Minibinder design against an Austropuccinia psidii gag domain protein

The target is a retrotransposon gag domain-containing protein from Austropuccinia psidii MF-1.

Target sequence: MSYSEKEALKQLPEASSWAKFSGIGEYDHMELIDYIDGLFITVPSIPDHWITARLNTAFKGHASIWYTEMKEIHGRRNWPWGKSQIIQKYSNGT

Starting binder: STETLTITVEAEDAPKEDVTVEIKNVDHYEIVDDIFDKLAKLGVDASKIDKQIVDFIMDAGENATFDVVLVVKGDTVTITITVVEN

Structure prediction before any mutation:
Amino acid sequence: MSYSEKEALKQLPEASSWAKFSGIGEYDHMELIDYIDGLFITVPSIPDHWITARLNTAFKGHASIWYTEMKEIHGRRNWPWGKSQIIQKYSNGT
Amino acid sequence: STETLTITVEAEDAPKEDVTVEIKNVDHYEIVDDIFDKLAKLGVDASKIDKQIVDFIMDAGENATFDVVLVVKGDTVTITITVVEN
Repeated sequence: MSYSEKEALKQLPEASSWAKFSGIGEYDHMELIDYIDGLFITVPSIPDHWITARLNTAFKGHASIWYTEMKEIHGRRNWPWGKSQIIQKYSNGT
Repeated sequence: STETLTITVEAEDAPKEDVTVEIKNVDHYEIVDDIFDKLAKLGVDASKIDKQIVDFIMDAGENATFDVVLVVKGDTVTITITVVEN
């Protein structure tokens, strides 16, 4: 890992402060997406894989299990892929 | 070289017996991803220990073997995640 990657990783908020998405309740999937998108804005030099590697900490309950299974089926993907999967799974408009 | 990180955690669905889980020593971010996936499946909330795990993995060599040992609070049960050479 390069020095700049280490510095970017240290700038991310601690995972204890990440909002947690369960797939139920008032915190919905678009709010999760906006939060994660915000991490890339806050730390623009962060490599995508360091957000997605810790992304499980932004899920809980059934959503955490679902996301883990998606990664097992499809392999590790970037955030744009993960975002599209979340929208497909949890969209209210279909 | 083998290194060990030991952390106390809370787990709602903690196992009744000691658990050992193996994962392969790949790129650091893949190891972290795998650790958190295993913890999620075991019902462990890793949010409070995320930084400790990431810092520990970042200091490990690419080919190192090491353990992350989680001691369940108020219990004698441990969860050991062993990173083994590929």

All structures here, and every gain, loss or tie in binding, are computed estimates rather than measurements.

1. With Asp33→Glu and Phe36→Leu in the binder's first helix, predicted affinity is about unchanged. Glu33 keeps the salt bridges to target Lys71 and Arg76, while Leu36 still packs against target Arg54 but no longer reaches Thr57. The starting binder remains the working design.

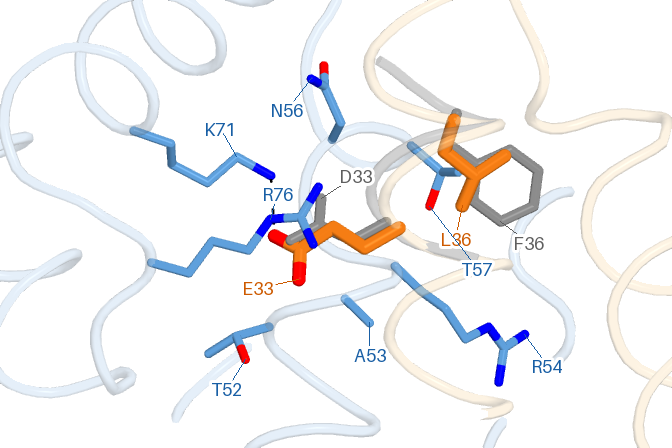
Asp33→Glu and Phe36→Leu near target Arg54, Lys71 and Arg76, with old side chains gray, new ones orange and target residues blue. Here and below, any dashes link polar atoms that lie close in one sampled model; the text follows the consensus of the predictions, so the two can differ.

2. Glu30→Lys with Phe36→Val makes computed binding go down sharply. The mutant has no reliable pose, so any explanation is inference. Lysine puts a positive charge where Glu30 paired with target Arg76, and valine is much smaller than the ring that lay against target Arg54 and Thr57.

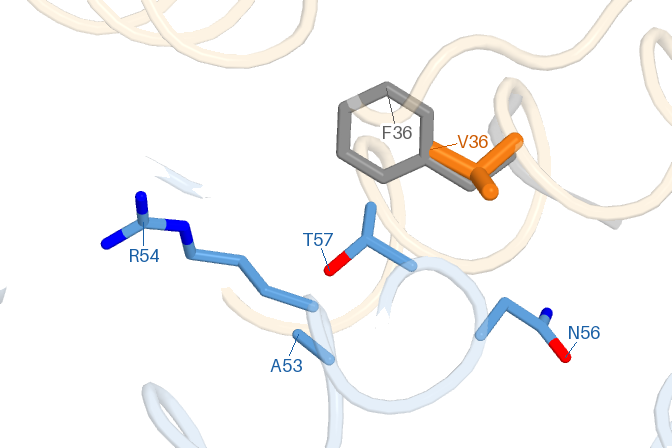
Phe36→Val, overlaid on the working design's pose, near target Arg54 and Thr57.

3. The Phe36→Tyr mutant is predicted to bind more tightly. The ring still rests on target Arg54 and Thr57, and binder Val54 now also packs against that arginine. The added hydroxyl may suit these polar surroundings, although no new hydrogen bond appears. This becomes the working design.

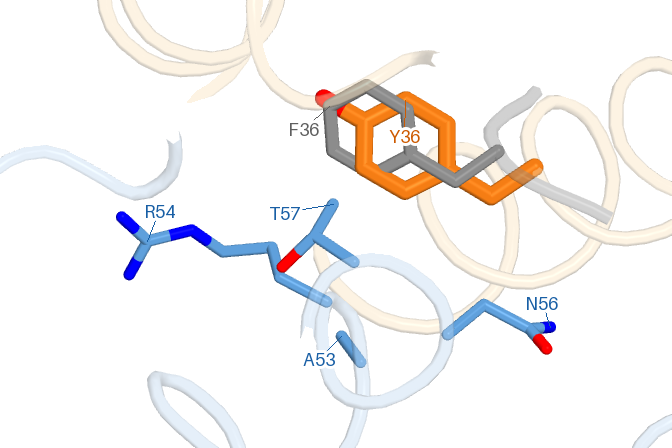
Phe36→Tyr beside target Ala53, Arg54, Asn56 and Thr57.

4. Combining Val32→Ile, Asp33→Gly and Asp34→Ser in the first helix lowers predicted affinity. Ile32 packs more fully, against target Trp50 and Arg54, but removing the aspartates costs their salt bridges to target Lys71 and Arg76. Binder Asp37 picks up Arg76, apparently without making up the loss. Glycine may also loosen the helix.

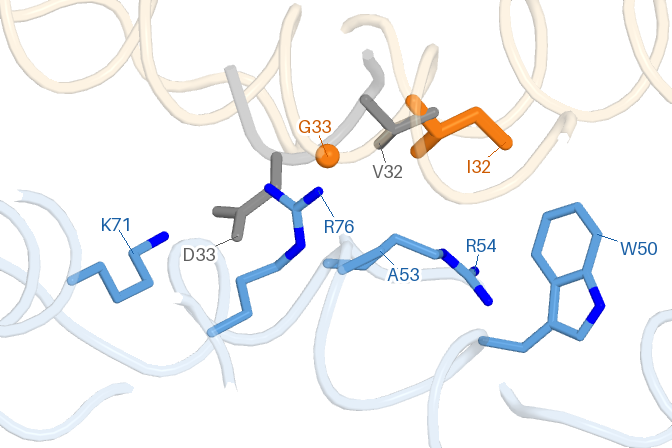
Val32→Ile and Asp33→Gly near target Trp50, Arg54, Lys71 and Arg76.

5. After Glu17→Val in a binder loop, predicted affinity decreases. Neither side chain makes lasting contact with the target, so the contacts do not explain this result.

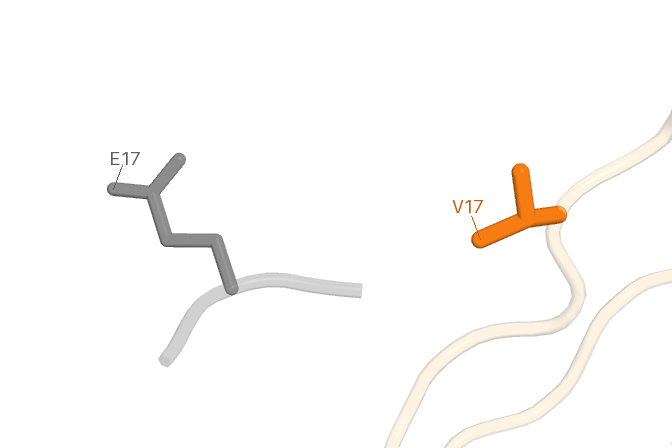
Glu17→Val, with the old binder overlaid on the new pose and no target residue close enough to draw.

6. With Tyr36→His and Asp37→Glu, predicted affinity rises. His36 keeps a ring against target Arg54 but leaves Thr57. Asp37 had a hydrogen bond to target Asn56, packing on Thr68 and a salt bridge to Lys71, whereas Glu37 only grazes them. These thinner contacts do not account for the gain, and neither change can be credited alone. Both enter the working design.

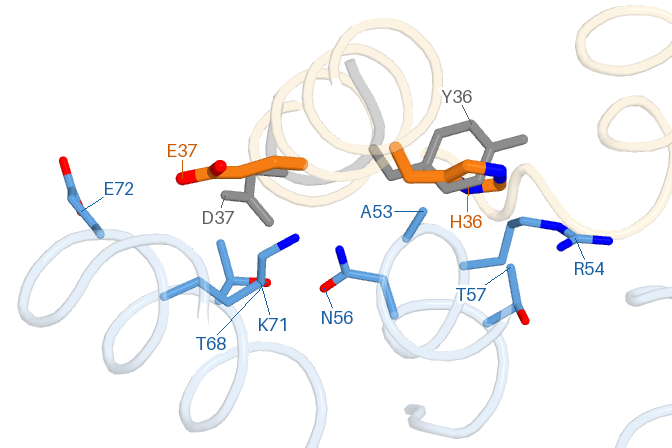
Tyr36→His and Asp37→Glu near target Arg54, Asn56, Thr57, Thr68 and Lys71.

7. The Tyr29→Thr mutant is predicted to bind more weakly. Tyrosine in this first-helix position spans target His49 and Trp50, while threonine reaches only His49, suggesting that a large ring is needed to cover both. Binder Glu30 also loses its packing against target Arg76, and Asp34 its salt bridge there.

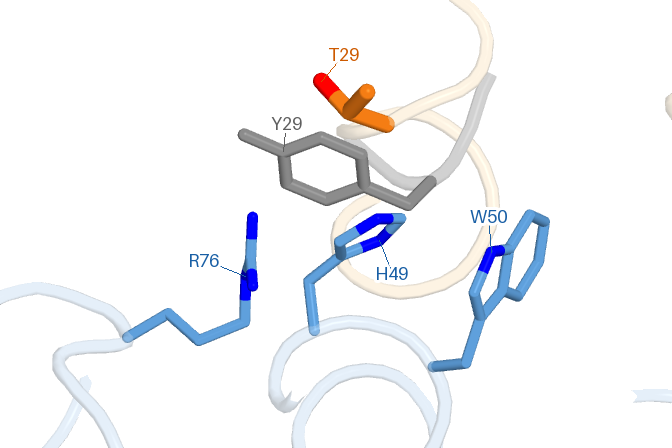
Tyr29→Thr beside target His49, Trp50 and Arg76.

8. Computed binding goes up with His28→Leu, Met58→Ile and Glu62→Asp. Leu28 offers target Trp50 a nonpolar partner in place of histidine. In the second helix, Ile58 keeps target Lys6 and Leu9 while giving up Met1 and Trp50, and in the following loop Asp62 forms a new salt bridge to target Lys6. Any of these could contribute. The Arg76 contacts lost in mutant 7 vanish here too, which points to Trp50 coverage as the likelier problem there. All three changes join the working design.

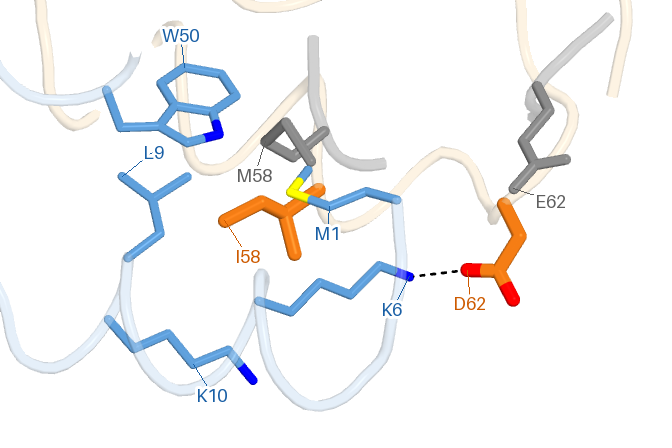
Met58→Ile and Glu62→Asp near target Met1, Lys6, Leu9 and Trp50.

9. Glu37→Tyr with Asp50→Gly makes predicted affinity fall steeply, and no dependable pose emerges. Asp50, in the binder's second helix, packed against target Ala15 and formed a salt bridge with Arg54. Glycine can do neither and favors helices poorly, though the bulky Tyr37 may share the blame.

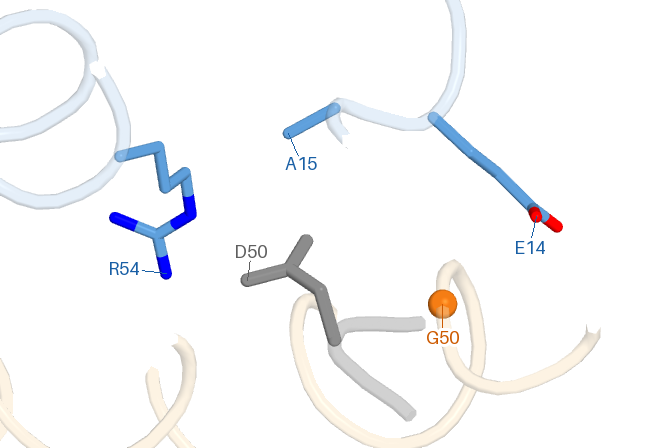
Asp50→Gly near target Glu14, Ala15 and Arg54.

10. The mutant carrying Lys41→Arg and Ser47→Thr is predicted to bind far more weakly. Arg41, in the first helix, keeps the salt bridge to target Glu72 but loses Thr68. Thr47, in the second, trades packing on target Ala15 and Thr57 for Ser16 and a hydrogen bond to Lys20. Both changes preserve the chemistry, so shape may be what matters at one or both sites.

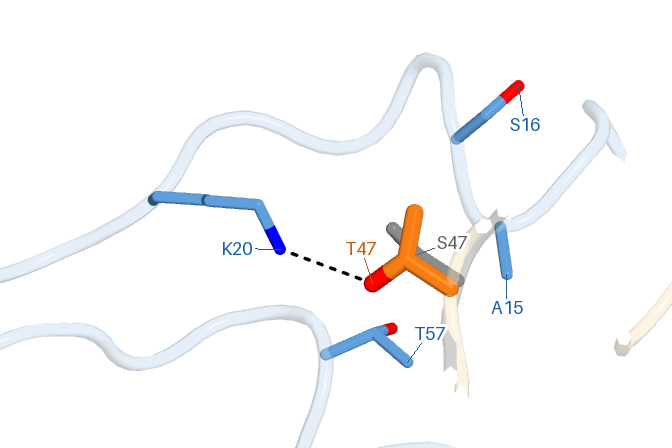
Ser47→Thr among target Ala15, Ser16, Lys20 and Thr57.

11. With Val32→Asn and Asp33→Thr, computed binding drops a long way and the pose becomes uncertain. Asparagine puts a polar group where valine packed against target Trp50 and Arg54, and threonine cannot replace the salt bridges to target Lys71 and Arg76. As in mutant 4, losing the acid at binder position 33 accompanies a decline, though never as the sole change.

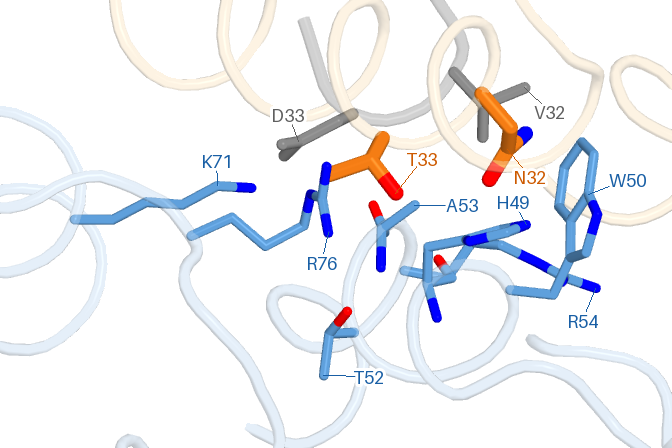
Val32→Asn and Asp33→Thr, overlaid on the working design's pose, near target Trp50, Arg54, Lys71 and Arg76.

12. Asp45→Ala brings a large decrease in predicted affinity, with no convincing pose. This binder loop residue formed a salt bridge with target Lys20. Because the change stands alone, the aspartate itself appears important, through that charge pair or perhaps by shaping the turn into the second helix.

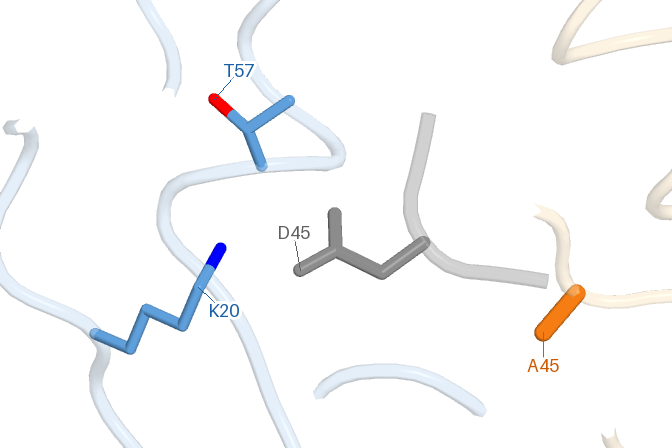
Asp45→Ala, overlaid on the working design's pose, near target Lys20 and Thr57.

13. Tyr29→Thr, Ser47→Asp and Ile58→Leu together send computed binding far down, leaving no trustworthy pose. Thr29 was already unfavorable alone. Asp47 adds charge where serine fitted against target Ala15 and Thr57, and Leu58 reshapes the side chain that met target Lys6 and Leu9, but their effects cannot be separated.

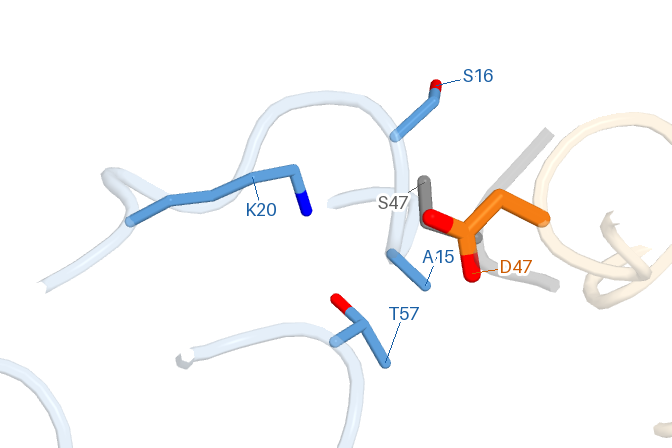
Ser47→Asp near target Ala15, Ser16, Lys20 and Thr57.

14. Glu37→Ser leaves predicted affinity essentially level. Serine makes a hydrogen bond to target Lys71, which glutamate only brushed, so this position seems to need neither a charge nor a long side chain. The working design keeps Glu37.

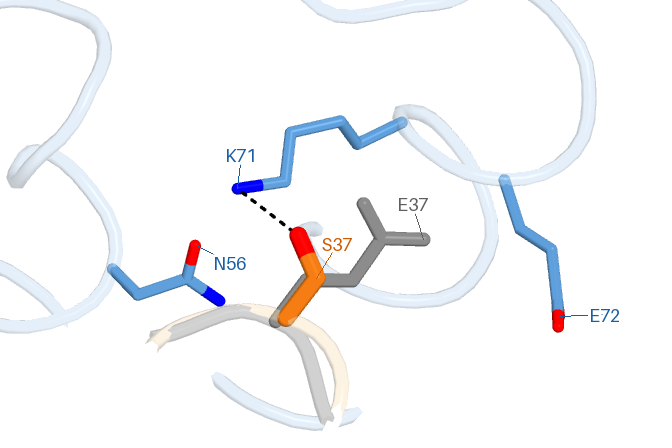
Glu37→Ser near target Asn56, Lys71 and Glu72.

15. With Leu28→Ile, predicted affinity falls markedly. Leucine packs against target Trp50, whereas isoleucine makes only glancing contact with it and Met1, and binder Tyr29 loses its packing on target Arg76. Histidine also reached Trp50 from here, so branching close to the backbone, rather than any lack of nonpolar character, is the likely problem.

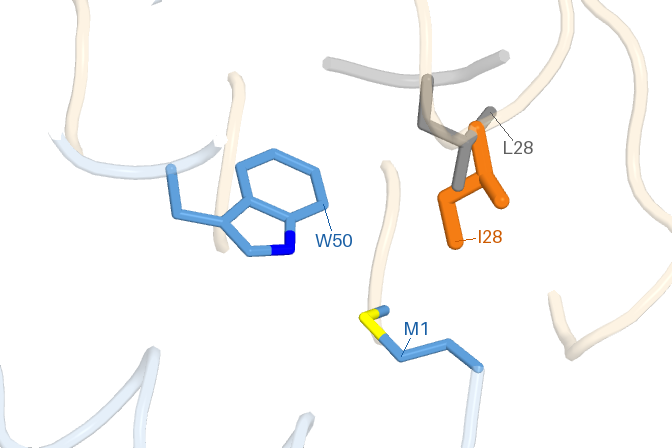
Leu28→Ile beside target Met1 and Trp50.

16. The Glu30→Asp and Asp45→Leu mutant is predicted to bind much more weakly and has no reliable pose. The shorter Asp30 may struggle to reach target Arg76, but removing the partner of target Lys20 could be enough, as mutant 12 suggests.

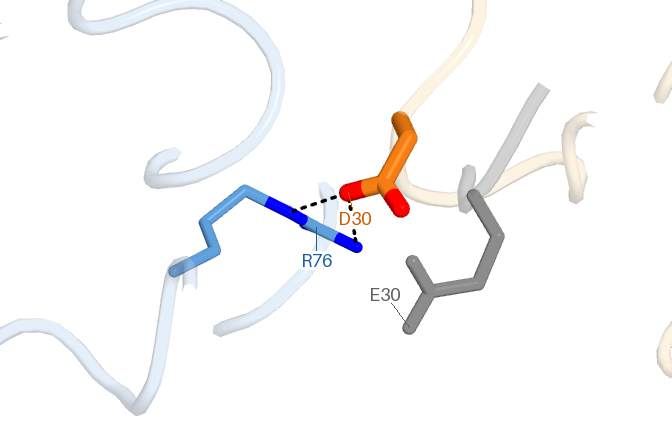
Glu30→Asp beside target Arg76.

17. With Lys41→Tyr and Ser47→Arg, predicted affinity decreases greatly and the pose is again unresolved. Tyrosine cannot form the salt bridge to target Glu72, while arginine brings bulk and positive charge to serine's place near target Lys20. Either could be responsible.

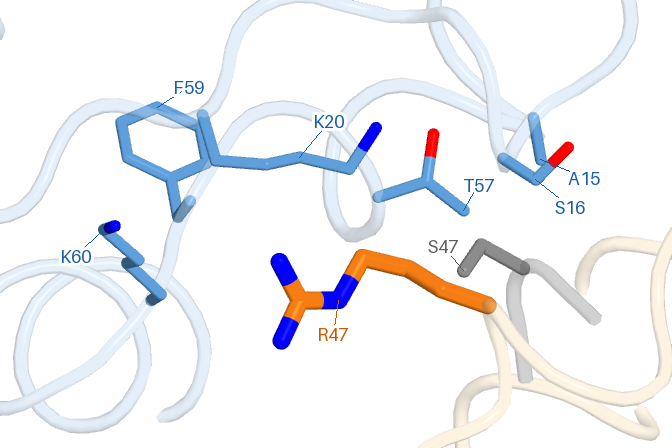
Ser47→Arg near target Ala15, Ser16, Lys20 and Thr57.

The best design overall is mutant 8, which differs from the start by His28→Leu, Phe36→His, Asp37→Glu, Met58→Ile and Glu62→Asp. It has a confidently modelled interface and is predicted to bind far more tightly than the starting binder.

Final sequence: STETLTITVEAEDAPKEDVTVEIKNVDLYEIVDDIHEKLAKLGVDASKIDKQIVDFIIDAGDNATFDVVLVVKGDTVTITITVVEN

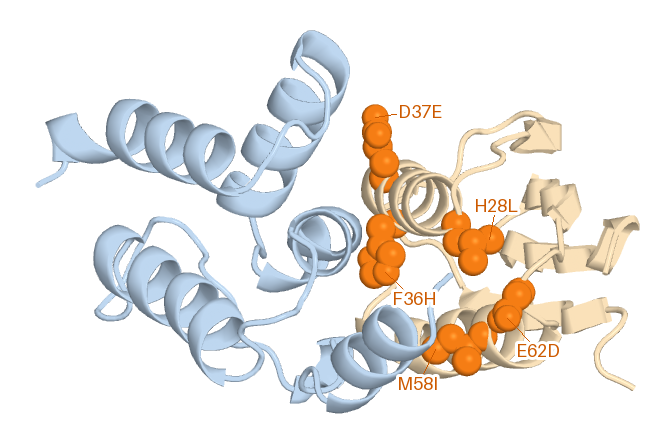
The final complex, with the target pale blue, the binder pale orange and side chains that differ from the start as orange spheres.

Against this target, the predictions favor close packing around its Trp50, supported by complementary charges. Binder Leu28, the Tyr29 ring and nonpolar Val32 cover that tryptophan, while Val54 and Ile58 meet target Leu9. At binder position 36, a ring with a polar group, tyrosine or histidine, does well against target Arg54.

The favored binder presents acids to the target's basic residues: Glu30 to Arg76, Asp33 to Lys71 and Arg76, Asp45 to Lys20, Asp50 to Arg54 and Asp62 to Lys6. Binder Lys41 supplies the opposite pairing with target Glu72. Position 37 accepts glutamate or serine, while serine looks safest at 47, although its larger replacements all came with other changes.

The clearest things to avoid in the binder, each predicted to weaken binding on its own, are isoleucine at 28, threonine at 29, alanine at 45 and, for reasons the interface does not reveal, valine at 17. Combined changes also argue against removing the acids at 30, 33 and 50.